Client: The target is thioredoxin from Peptoclostridium acidaminophilum: MSALLVEIDKDQFQAEVLEAEGYVLVDYFSDGCVPCKALMPDVEELAAKYEGKVAFRKFNTSSARRLAISQKILGLPTITLYKGGQKVEEVTKDDATRENIDAMIAKHVG

The starting antibody Fv is: VH: EVTLKESGPALVKPTQTLTLTCTFSGFSLTSDDGNYGWIRQPPGKALEWLANIGWNDEKFYNPSLKNRLTISKDTSKNQVVLTMTNMDPVDTATYYCARLLYYLFGVWGQGTMVTVSS VL: DIQMTQSPSSLSASVGDRVTITCLASEDISSLLAWYQQKPGKAPKLLIYAAESKMSGVPSRFSGSGSGTDYTLTISSLQPEDFATYYCQQGDSDALTFGGGTKVEIK

Folding the sequences together gives this model.
């Protein structure tokens, strides 16, 4: 049972992502995004790998259009790494692969 | 990259039903949530939104045209179909299909001109 | 329906001029506004989303601003390739609406 990739809604985003001091990874998806769903198991395994170093969250853009646009999410899937509430790096669309996500996280957390 | 191409008759008689097909193609690992829309533009006039269809078959129609429009999707053919009943010369326009994310029409077809006349 | 009133409907300008186009929504649309450029015989091209955010590849001379009901597209120094018709479009309601367009012509 994976509780490490936690779904958050728009009311939780401020506290869980923007006000967090550490590293937070957000997995942006939508209800109709087939590649997003296919990627989800890989993100869950990475959440286990980086447990204690990065908080992993998933965010459904289908019901939060304004917030997704405010974060400049214009392609899916998008995996965004935050530090202290600021974007530090992201991978999107075809670049959002397990290998690229792992490399992105390792680059920043070591 | 997603590409879109409209197809259908160039000429339609008044009272007939127009059927337009948008064929989409291109390989994308990220985002075929299947959100597509139709927009028309009469010669020399403004853009007018007609209808959207989402991946879950949720449909939205321009309220002023709702009784005349039907939008549908055939995923086996990679097609979105628009049907507009009771065509009139005022419906003469270029018809575009476009792919949308949220409310944003980011990728457009080239458009197909439909003339309605006797 | 949210009505989008775009002004002016047309304007004449010279290369290098500053051009300002306004879009007035009939109700608050919370900055869910896009700007499109359309050249003759071509499909529209999305330039700006969320009132002020530029799409990739859009020249720096284009900027969007505004909030609530009042929105503006500015071209700071008009170039020959900018002579086109510009449309705003709101995305706050399920019934999407475009402005009437502003044709920017050579003076």
């Amino acid at each position: 049972m994976s509780a490490l990739l936690v779904e958050i809604d728009k009311d939780q985003f401020q506290a869980e992502v923007l006000e967090a001091e550490g590293y937070v990874l957000v997995d942006y998806f939508s209800d109709g995004c087939v590649p997003c769903k296919a990627l989800m198991p890989d993100v869950e395994e990475l959440a286990a790998k980086y447990e204690g170093k990065v908080a992993f969250r998933k965010f459904n853009t289908s019901s939060a259009r304004r917030l997704a646009i405010s974060q400049k999410i214009l392609g899916l899937p998008t995996i965004t790494l935050y530090k202290g509430g600021q974007k530090v790096e992201e991978v999107t669309k075809d670049d959002a692969t397990r290998e690229n996500i792992d490399a992105m996280i390792a680059k920043h957390v070591g | 990259e997603v590409t879109l191409k409209e197809s259908g008759p160039a000429l339609v008689k008044p009272t007939q039903t127009l059927t337009l097909t948008c064929t989409f193609s291109g390989f994308s690992l990220t985002s075929d949530d299947g959100n597509y829309g139709w927009i028309r533009q009469p010669p020399g006039k403004a853009l007018e939104w007609l209808a959207n269809i989402g991946w879950n078959d949720e449909k939205f129609y321009n309220p002023s045209l709702k009784n005349r429009l039907t939008i549908s999707k055939d995923t086996s053919k990679n097609q979105v179909v628009l049907t507009m009943t009771n065509m009139d010369p005022v419906d003469t326009a270029t018809y575009y299909c476009a792919r949308l994310l949220y409310y944003l029409f980011g990728v457009w077809g080239q458009g197909t001109m439909v003339t309605v006349s006797s | 329906d949210i009505q989008m009133t775009q002004s002016p409907s047309s304007l004449s300008a010279s290369v290098g001029d500053r051009v300002t186009i306004t879009c007035l929504a009939s109700e608050d649309i919370s900055s869910l506004l896009a700007w499109y450029q359309q050249k003759p015989g071509k499909a529209p091209k999305l330039l700006i989303y969320a009132a002020e955010s530029k799409m990739s590849g859009v020249p720096s001379r284009f900027s969007g601003s505004g909030s609530g009901t009042d929105y503006t597209l500015t071209i700071s120094s008009l170039q020959p390739e900018d002579f086109a018709t510009y449309y705003c479009q709101q995305g706050d309601s399920d019934a999407l609406t475009f402005g009437g367009g502003t044709k920017v012509e050579i003076k």

Consultant: All structures and effects on binding described here are computed predictions, not laboratory measurements.

Client: Numbering each chain sequentially, what about heavy-chain serine in place of Thr30 and glutamine in place of both Tyr102 and Tyr103?

Consultant: Thr30 touches target Lys93, and Tyr103 target Ile69. Tyr102 lies against target Thr61, Arg65, Ala68 and Ile69, hydrogen-bonding to the Ile73 backbone. The design ranks worse than the start. No reliable pose emerges, but removing both CDR-H3 rings may cost packing.

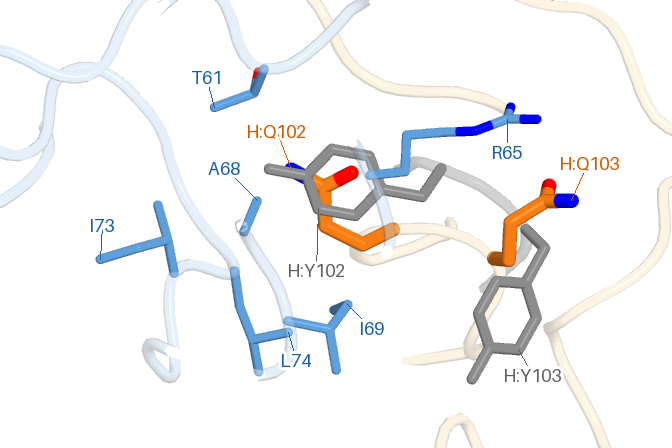
Heavy-chain glutamines in place of Tyr102 and Tyr103 (old gray, new orange), with target Arg65, Ile69 and Ile73 (blue). In every panel, a dashed line is a polar contact in that particular model; a bond that most other predictions lack is treated as absent in the text.

Client: And heavy-chain glycine in place of Ser31 and methionine in place of Leu101, with light-chain tyrosine in place of Leu32?

Consultant: Ser31 has no stable contact, while Leu101 meets target Leu74 and Leu32 target Arg66. This is a predicted loss. The pose is uncertain, though either leucine's fit could be disturbed.

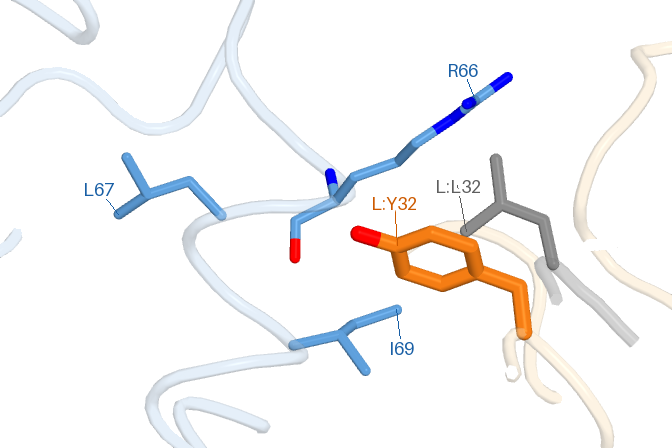
Light-chain tyrosine in place of Leu32, near target Arg66 and Ile69.

Client: What about just light-chain aspartate in place of Glu52?

Consultant: This CDR-L2 glutamate has no regular target partner. The design probably ranks worse, with no dependable structure to explain why.

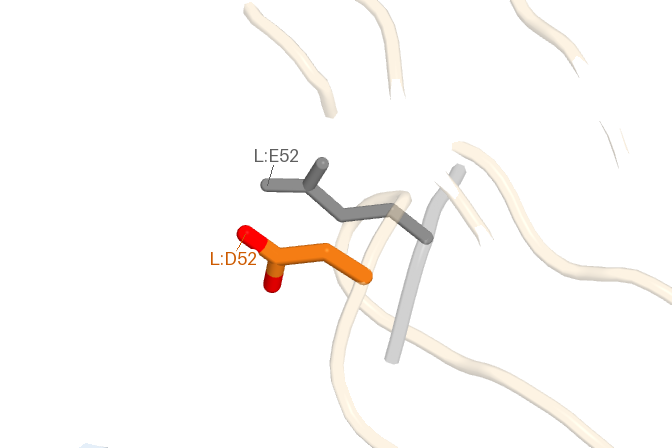
Light-chain aspartate in place of Glu52.

Client: Heavy-chain phenylalanine in place of Gly54 and tyrosine in place of Trp55, plus light-chain leucine in place of Lys54?

Consultant: Only Trp55, in CDR-H2, touches the target, at Asp31 and Gly32. The design is predicted to bind more tightly and becomes the best design so far. Phe54 rests against target Arg65, while Tyr55 keeps the old contacts and hydrogen-bonds to target Asp31 and Ser62. Leu54 makes no lasting contact, so the added ring and hydroxyl seem the likelier contributors.

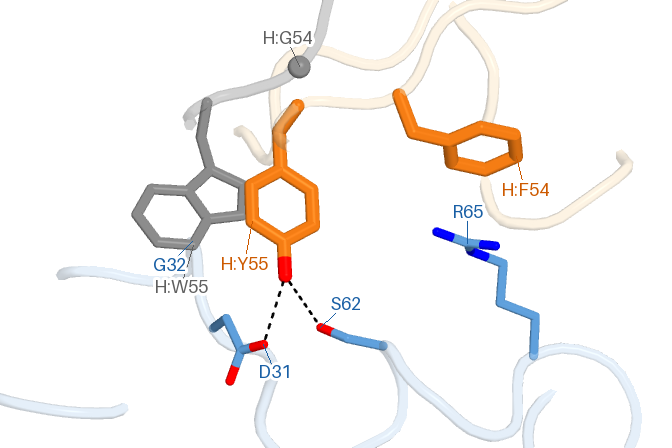
Heavy-chain phenylalanine in place of Gly54 and tyrosine in place of Trp55, with target Asp31, Ser62 and Arg65.

Client: Building on that, light-chain tryptophan in place of Ser53?

Consultant: Ser53 grazes target Lys72. The result is a poorer predicted binder. Tryptophan lies against that lysine and CDR-H1 gains contacts, but light-chain Tyr49 loses target Lys72 and heavy-chain Phe54 loses target Arg65. The bulky ring may shift the whole antibody.

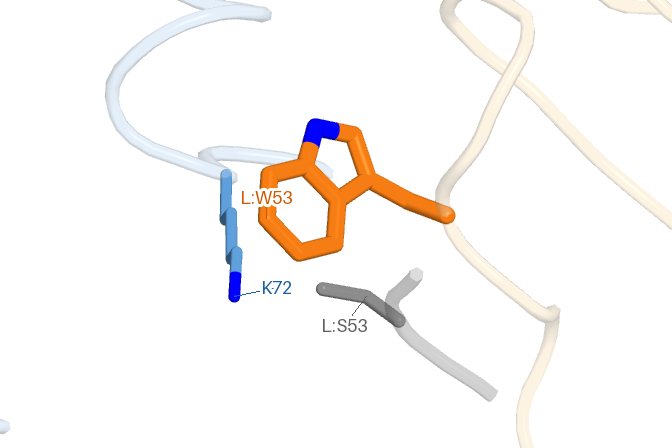
Light-chain tryptophan in place of Ser53, beside target Lys72.

Client: Heavy-chain phenylalanine in place of Tyr102, with light-chain tyrosine in place of Gly91 and isoleucine in place of Asp92?

Consultant: Tyr102 sits on the target's helical patch, here hydrogen-bonding to Thr61. Asp92's backbone bonds to target Arg66, and Gly91 has no partner. By the model, this design is less likely to bind. Without a trustworthy pose, the missing hydroxyl and CDR-L3 crowding are only possible causes.

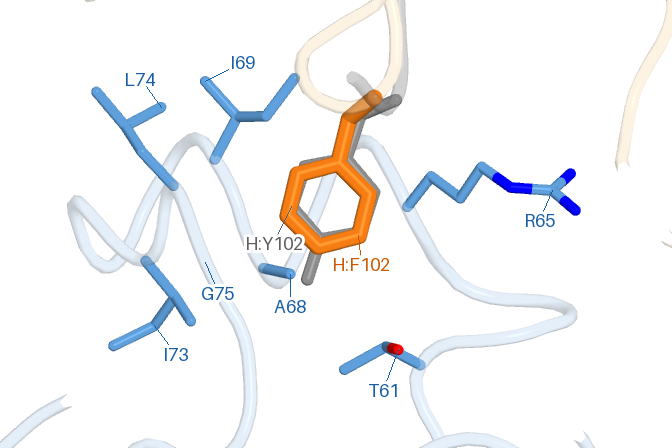
Heavy-chain phenylalanine in place of Tyr102, with target Thr61, Arg65 and Ile69.

Client: Heavy-chain methionine in place of Leu29, with light-chain asparagine in place of Ser31 and glutamate in place of Asp92?

Consultant: Leu29 brushes target Asp94, Ser31 has no consistent contact, and Asp92 has its backbone bond to target Arg66. The design ranks worse. Its placement is unresolved, leaving the loss unexplained.

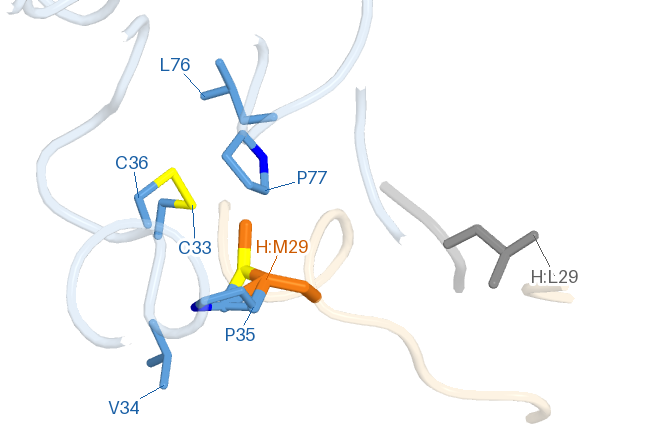
Heavy-chain methionine in place of Leu29, near target Cys33 and Pro35, with the old binder overlaid on the new pose.

Client: In the heavy chain, methionine in place of Leu29, isoleucine in place of Tyr36 and tryptophan in place of Phe54?

Consultant: Leu29 skims target Asp94, Phe54 covers target Arg65, and Tyr36 has no steady partner. The predicted loss is large. No clear pose assigns it to any one replacement.

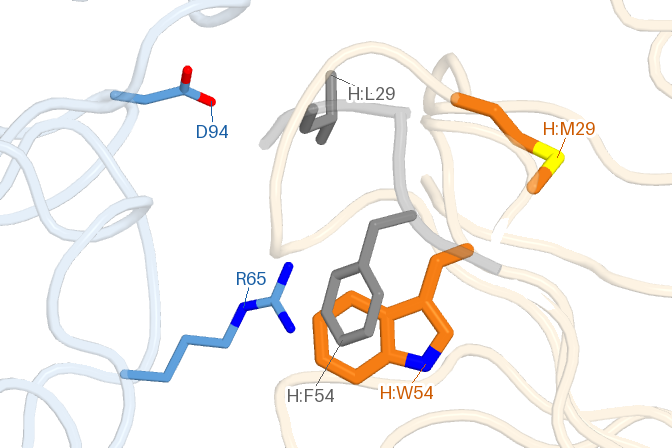
Heavy-chain tryptophan in place of Phe54 and methionine in place of Leu29, with target Arg65 and Asp94.

Client: Heavy-chain phenylalanine in place of Asp32, tyrosine in place of Phe54 and isoleucine in place of Leu101?

Consultant: Asp32 just reaches target Gly32, Phe54 meets target Arg65, and Leu101 target Leu74. This is predicted to bind far more weakly. The geometry is uncertain, though extra bulk at 32 or altered branching at 101 might fit poorly.

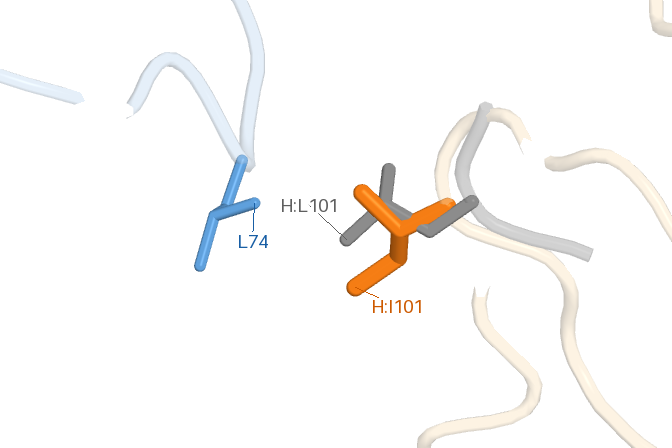
Heavy-chain isoleucine in place of Leu101, beside target Leu74.

Client: Light-chain aspartate in place of Glu52, valine in place of Gly91 and tyrosine in place of Asp92?

Consultant: Only Asp92 engages the target, through its backbone bond to Arg66. A large predicted gain makes this the best design so far. Asp52 forms a salt bridge with target Lys72, and the Val91 and Tyr92 backbones both bond to target Arg66. CDR-H1 gains hydrogen bonds to target Asp31 and Gly32, while heavy-chain Tyr55 loses contacts. Valine may steady CDR-L3, being less flexible than glycine. Asp52 alone is a probable predicted loss, so any benefit from it seems to depend on context.

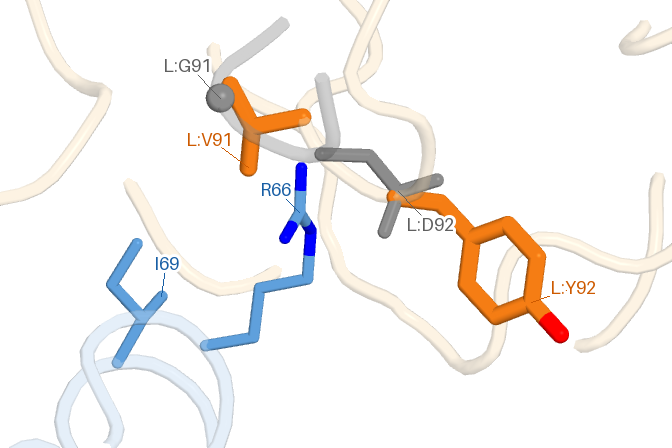
Light-chain valine in place of Gly91 and tyrosine in place of Asp92, with target Arg66 and Ile69.

Client: From there, heavy-chain leucine in place of Thr30, serine in place of Asp32 and tyrosine in place of Asn56?

Consultant: Thr30 touches target Gly32 and Cys33, and Asn56 grazes target Arg65. Asp32 hydrogen-bonds to target Ser30, Ser62 and the Asp31 and Gly32 backbones. The design ranks slightly worse. Leu30 loses contact, Ser32 makes a backbone bond with target Cys33, and Tyr56 meets target Asp31. The new contacts may partly offset the lost polar network.

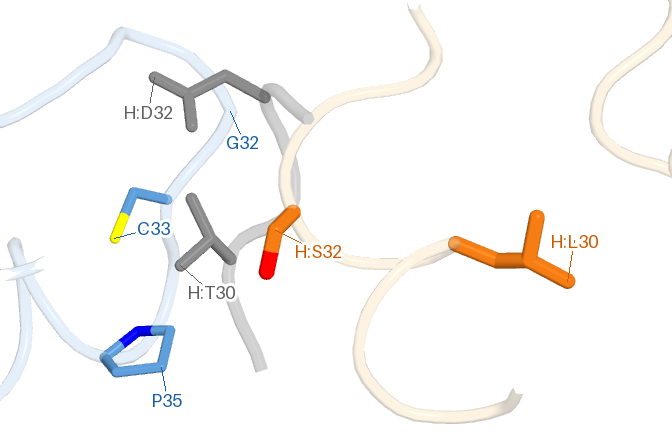
Heavy-chain leucine in place of Thr30 and serine in place of Asp32, near target Gly32 and Cys33, with the old binder overlaid on the new pose.

Client: Heavy-chain tryptophan in place of Phe54 and glutamate in place of Phe60, with light-chain asparagine in place of Ser31?

Consultant: Only Phe54 has a steady contact, target Arg65. Predicted binding is about unchanged, and nothing is carried forward. Trp54 still covers that arginine, suggesting another ring can serve, although heavy-chain Glu58 loses its salt bridge to it.

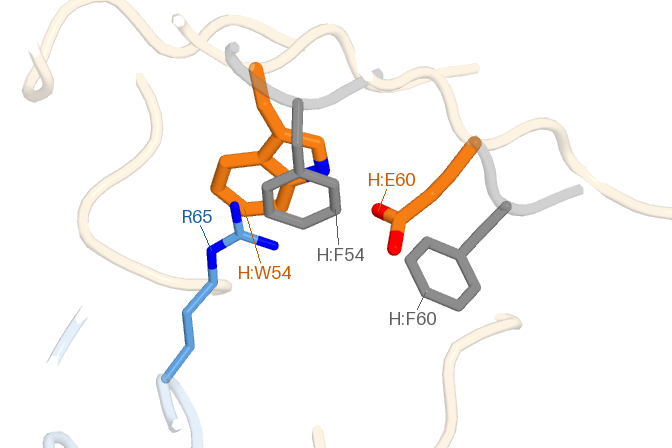
Heavy-chain tryptophan in place of Phe54 and glutamate in place of Phe60, with target Arg65.

Client: Light-chain methionine in place of Tyr49, phenylalanine in place of Ala50 and tyrosine in place of Met55?

Consultant: Framework Tyr49 spans target Lys72 and Leu74, with Ala50 against the lysine and Met55 against the leucine. This is a far poorer predicted binder. No pose is convincing, but losing the ring at 49 or crowding position 50 could spoil this patch.

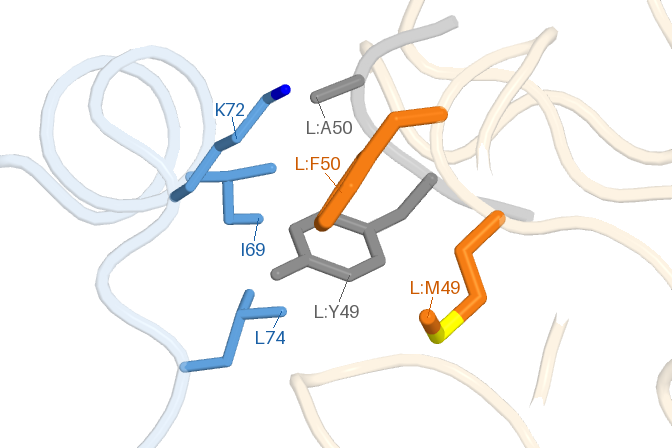
Light-chain methionine in place of Tyr49 and phenylalanine in place of Ala50, with target Lys72 and Leu74.

Client: Heavy-chain tyrosine in place of Ser31 and serine in place of Asp32, with light-chain tyrosine in place of Met55?

Consultant: Ser31 shares a backbone bond with target Gly32, Asp32 holds its polar network, and Met55 touches target Leu74. The design ranks about level and is not kept. Tyr31 reaches target Pro35 and heavy-chain Asp33 gains hydrogen bonds, perhaps compensating for Ser32's faint contacts. Tyr55 retains target Leu74, which points to light-chain 49 or 50 in the previous loss.

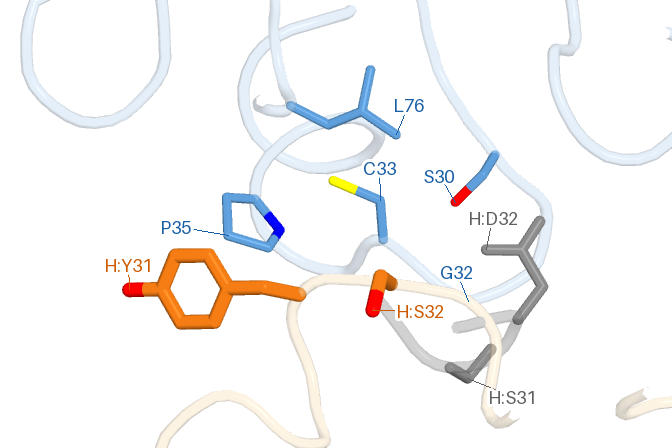
Heavy-chain tyrosine in place of Ser31 and serine in place of Asp32, near target Gly32 and Pro35, with the old binder overlaid on the new pose.

Client: Heavy-chain valine in place of Tyr36, alone?

Consultant: Tyr36 has no stable target contact. There is a slight predicted gain, giving a new best design so far. Valine has no contact either, but heavy-chain Asp32 settles against target Gly32 and Cys33 as some other CDR-H1 contacts lapse. The effect is probably indirect, through loop shape.

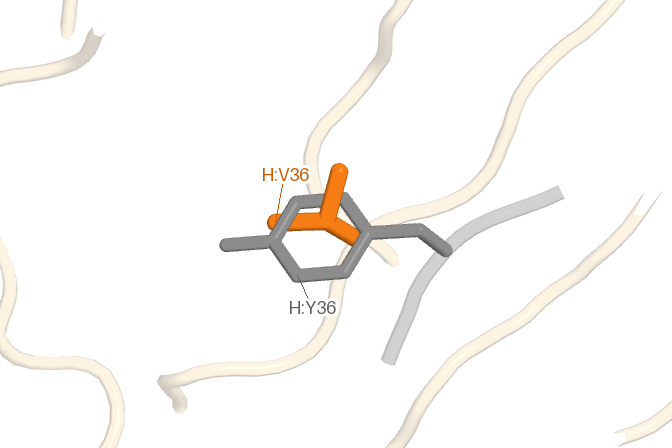
Heavy-chain valine in place of Tyr36.

Client: Heavy-chain tyrosine in place of Phe54 and glutamine in place of Tyr102, with light-chain glutamate in place of Asp94?

Consultant: Phe54 meets target Arg65, Tyr102 covers the helical patch and bonds to target Ile73, and Asp94 forms a salt bridge with target Arg66. The design is predicted to bind more weakly. Tyr54 keeps its contact and Gln102 keeps the bond with less packing. Glu94 loses the bridge, and light-chain Val91 its bond to the same arginine, which may explain the loss.

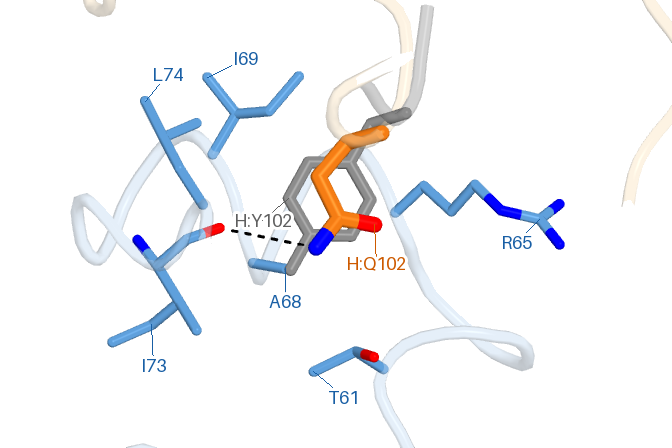
Heavy-chain glutamine in place of Tyr102, with target Ala68, Ile69 and Ile73.

Client: The same two heavy-chain replacements, but with light-chain glutamine in place of Tyr92?

Consultant: Phe54 and Tyr102 start as before, and Tyr92's backbone bonds to target Arg66. Predicted binding hardly changes, so the best design so far stands. Gln92 preserves that bond, Tyr54 meets target Arg65, and Gln102 contacts target Arg65, Ile69 and Ile73. This implicates light-chain Glu94 in the previous loss, unless Gln92 compensates here.

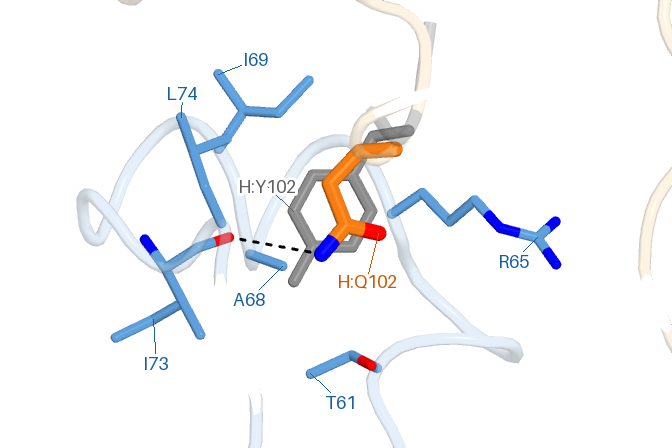
Heavy-chain glutamine in place of Tyr102, with target Arg65, Ile69 and Ile73.

Client: Which design is best overall?

Consultant: It carries heavy-chain Val36, Phe54 and Tyr55 with light-chain Asp52, Leu54, Val91 and Tyr92, and ranks far better than the start, with a confidently predicted interface: VH: EVTLKESGPALVKPTQTLTLTCTFSGFSLTSDDGNVGWIRQPPGKALEWLANIFYNDEKFYNPSLKNRLTISKDTSKNQVVLTMTNMDPVDTATYYCARLLYYLFGVWGQGTMVTVSS VL: DIQMTQSPSSLSASVGDRVTITCLASEDISSLLAWYQQKPGKAPKLLIYAADSLMSGVPSRFSGSGSGTDYTLTISSLQPEDFATYYCQQVYSDALTFGGGTKVEIK

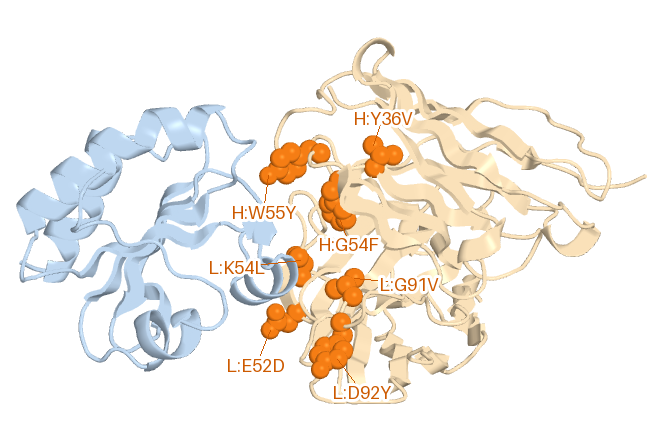
The final complex, target pale blue and binder pale orange, with side chains differing from the start as orange spheres.

Client: What does this target want from a binder?

Consultant: The predictions favor surrounding its basic residues with acids and nonpolar packing. Target Arg65 takes an aromatic ring at heavy-chain 54 and a salt bridge from heavy-chain Glu58. Target Arg66 takes light-chain Asp94 and backbone bonds from light-chain 91 to 93, where loop shape may matter most. Target Lys72 pairs with light-chain Asp52, beside Tyr49 and the small Ala50 and Ser53.

Heavy-chain Leu101 and Leu104 supply hydrophobic cover for target Leu74 and Ile69. Heavy-chain 102 bonds to the target Ile73 backbone as tyrosine or, in one tolerated combination, glutamine. Polar heavy-chain Asp32 and Tyr55 suit the loop around target Gly32.

The predictions argue against tryptophan at light-chain 53. Less certainly, because those replacements come in groups, they also discourage lengthening light-chain Asp94, changing light-chain Tyr49 and Ala50 together, or replacing heavy-chain Leu101.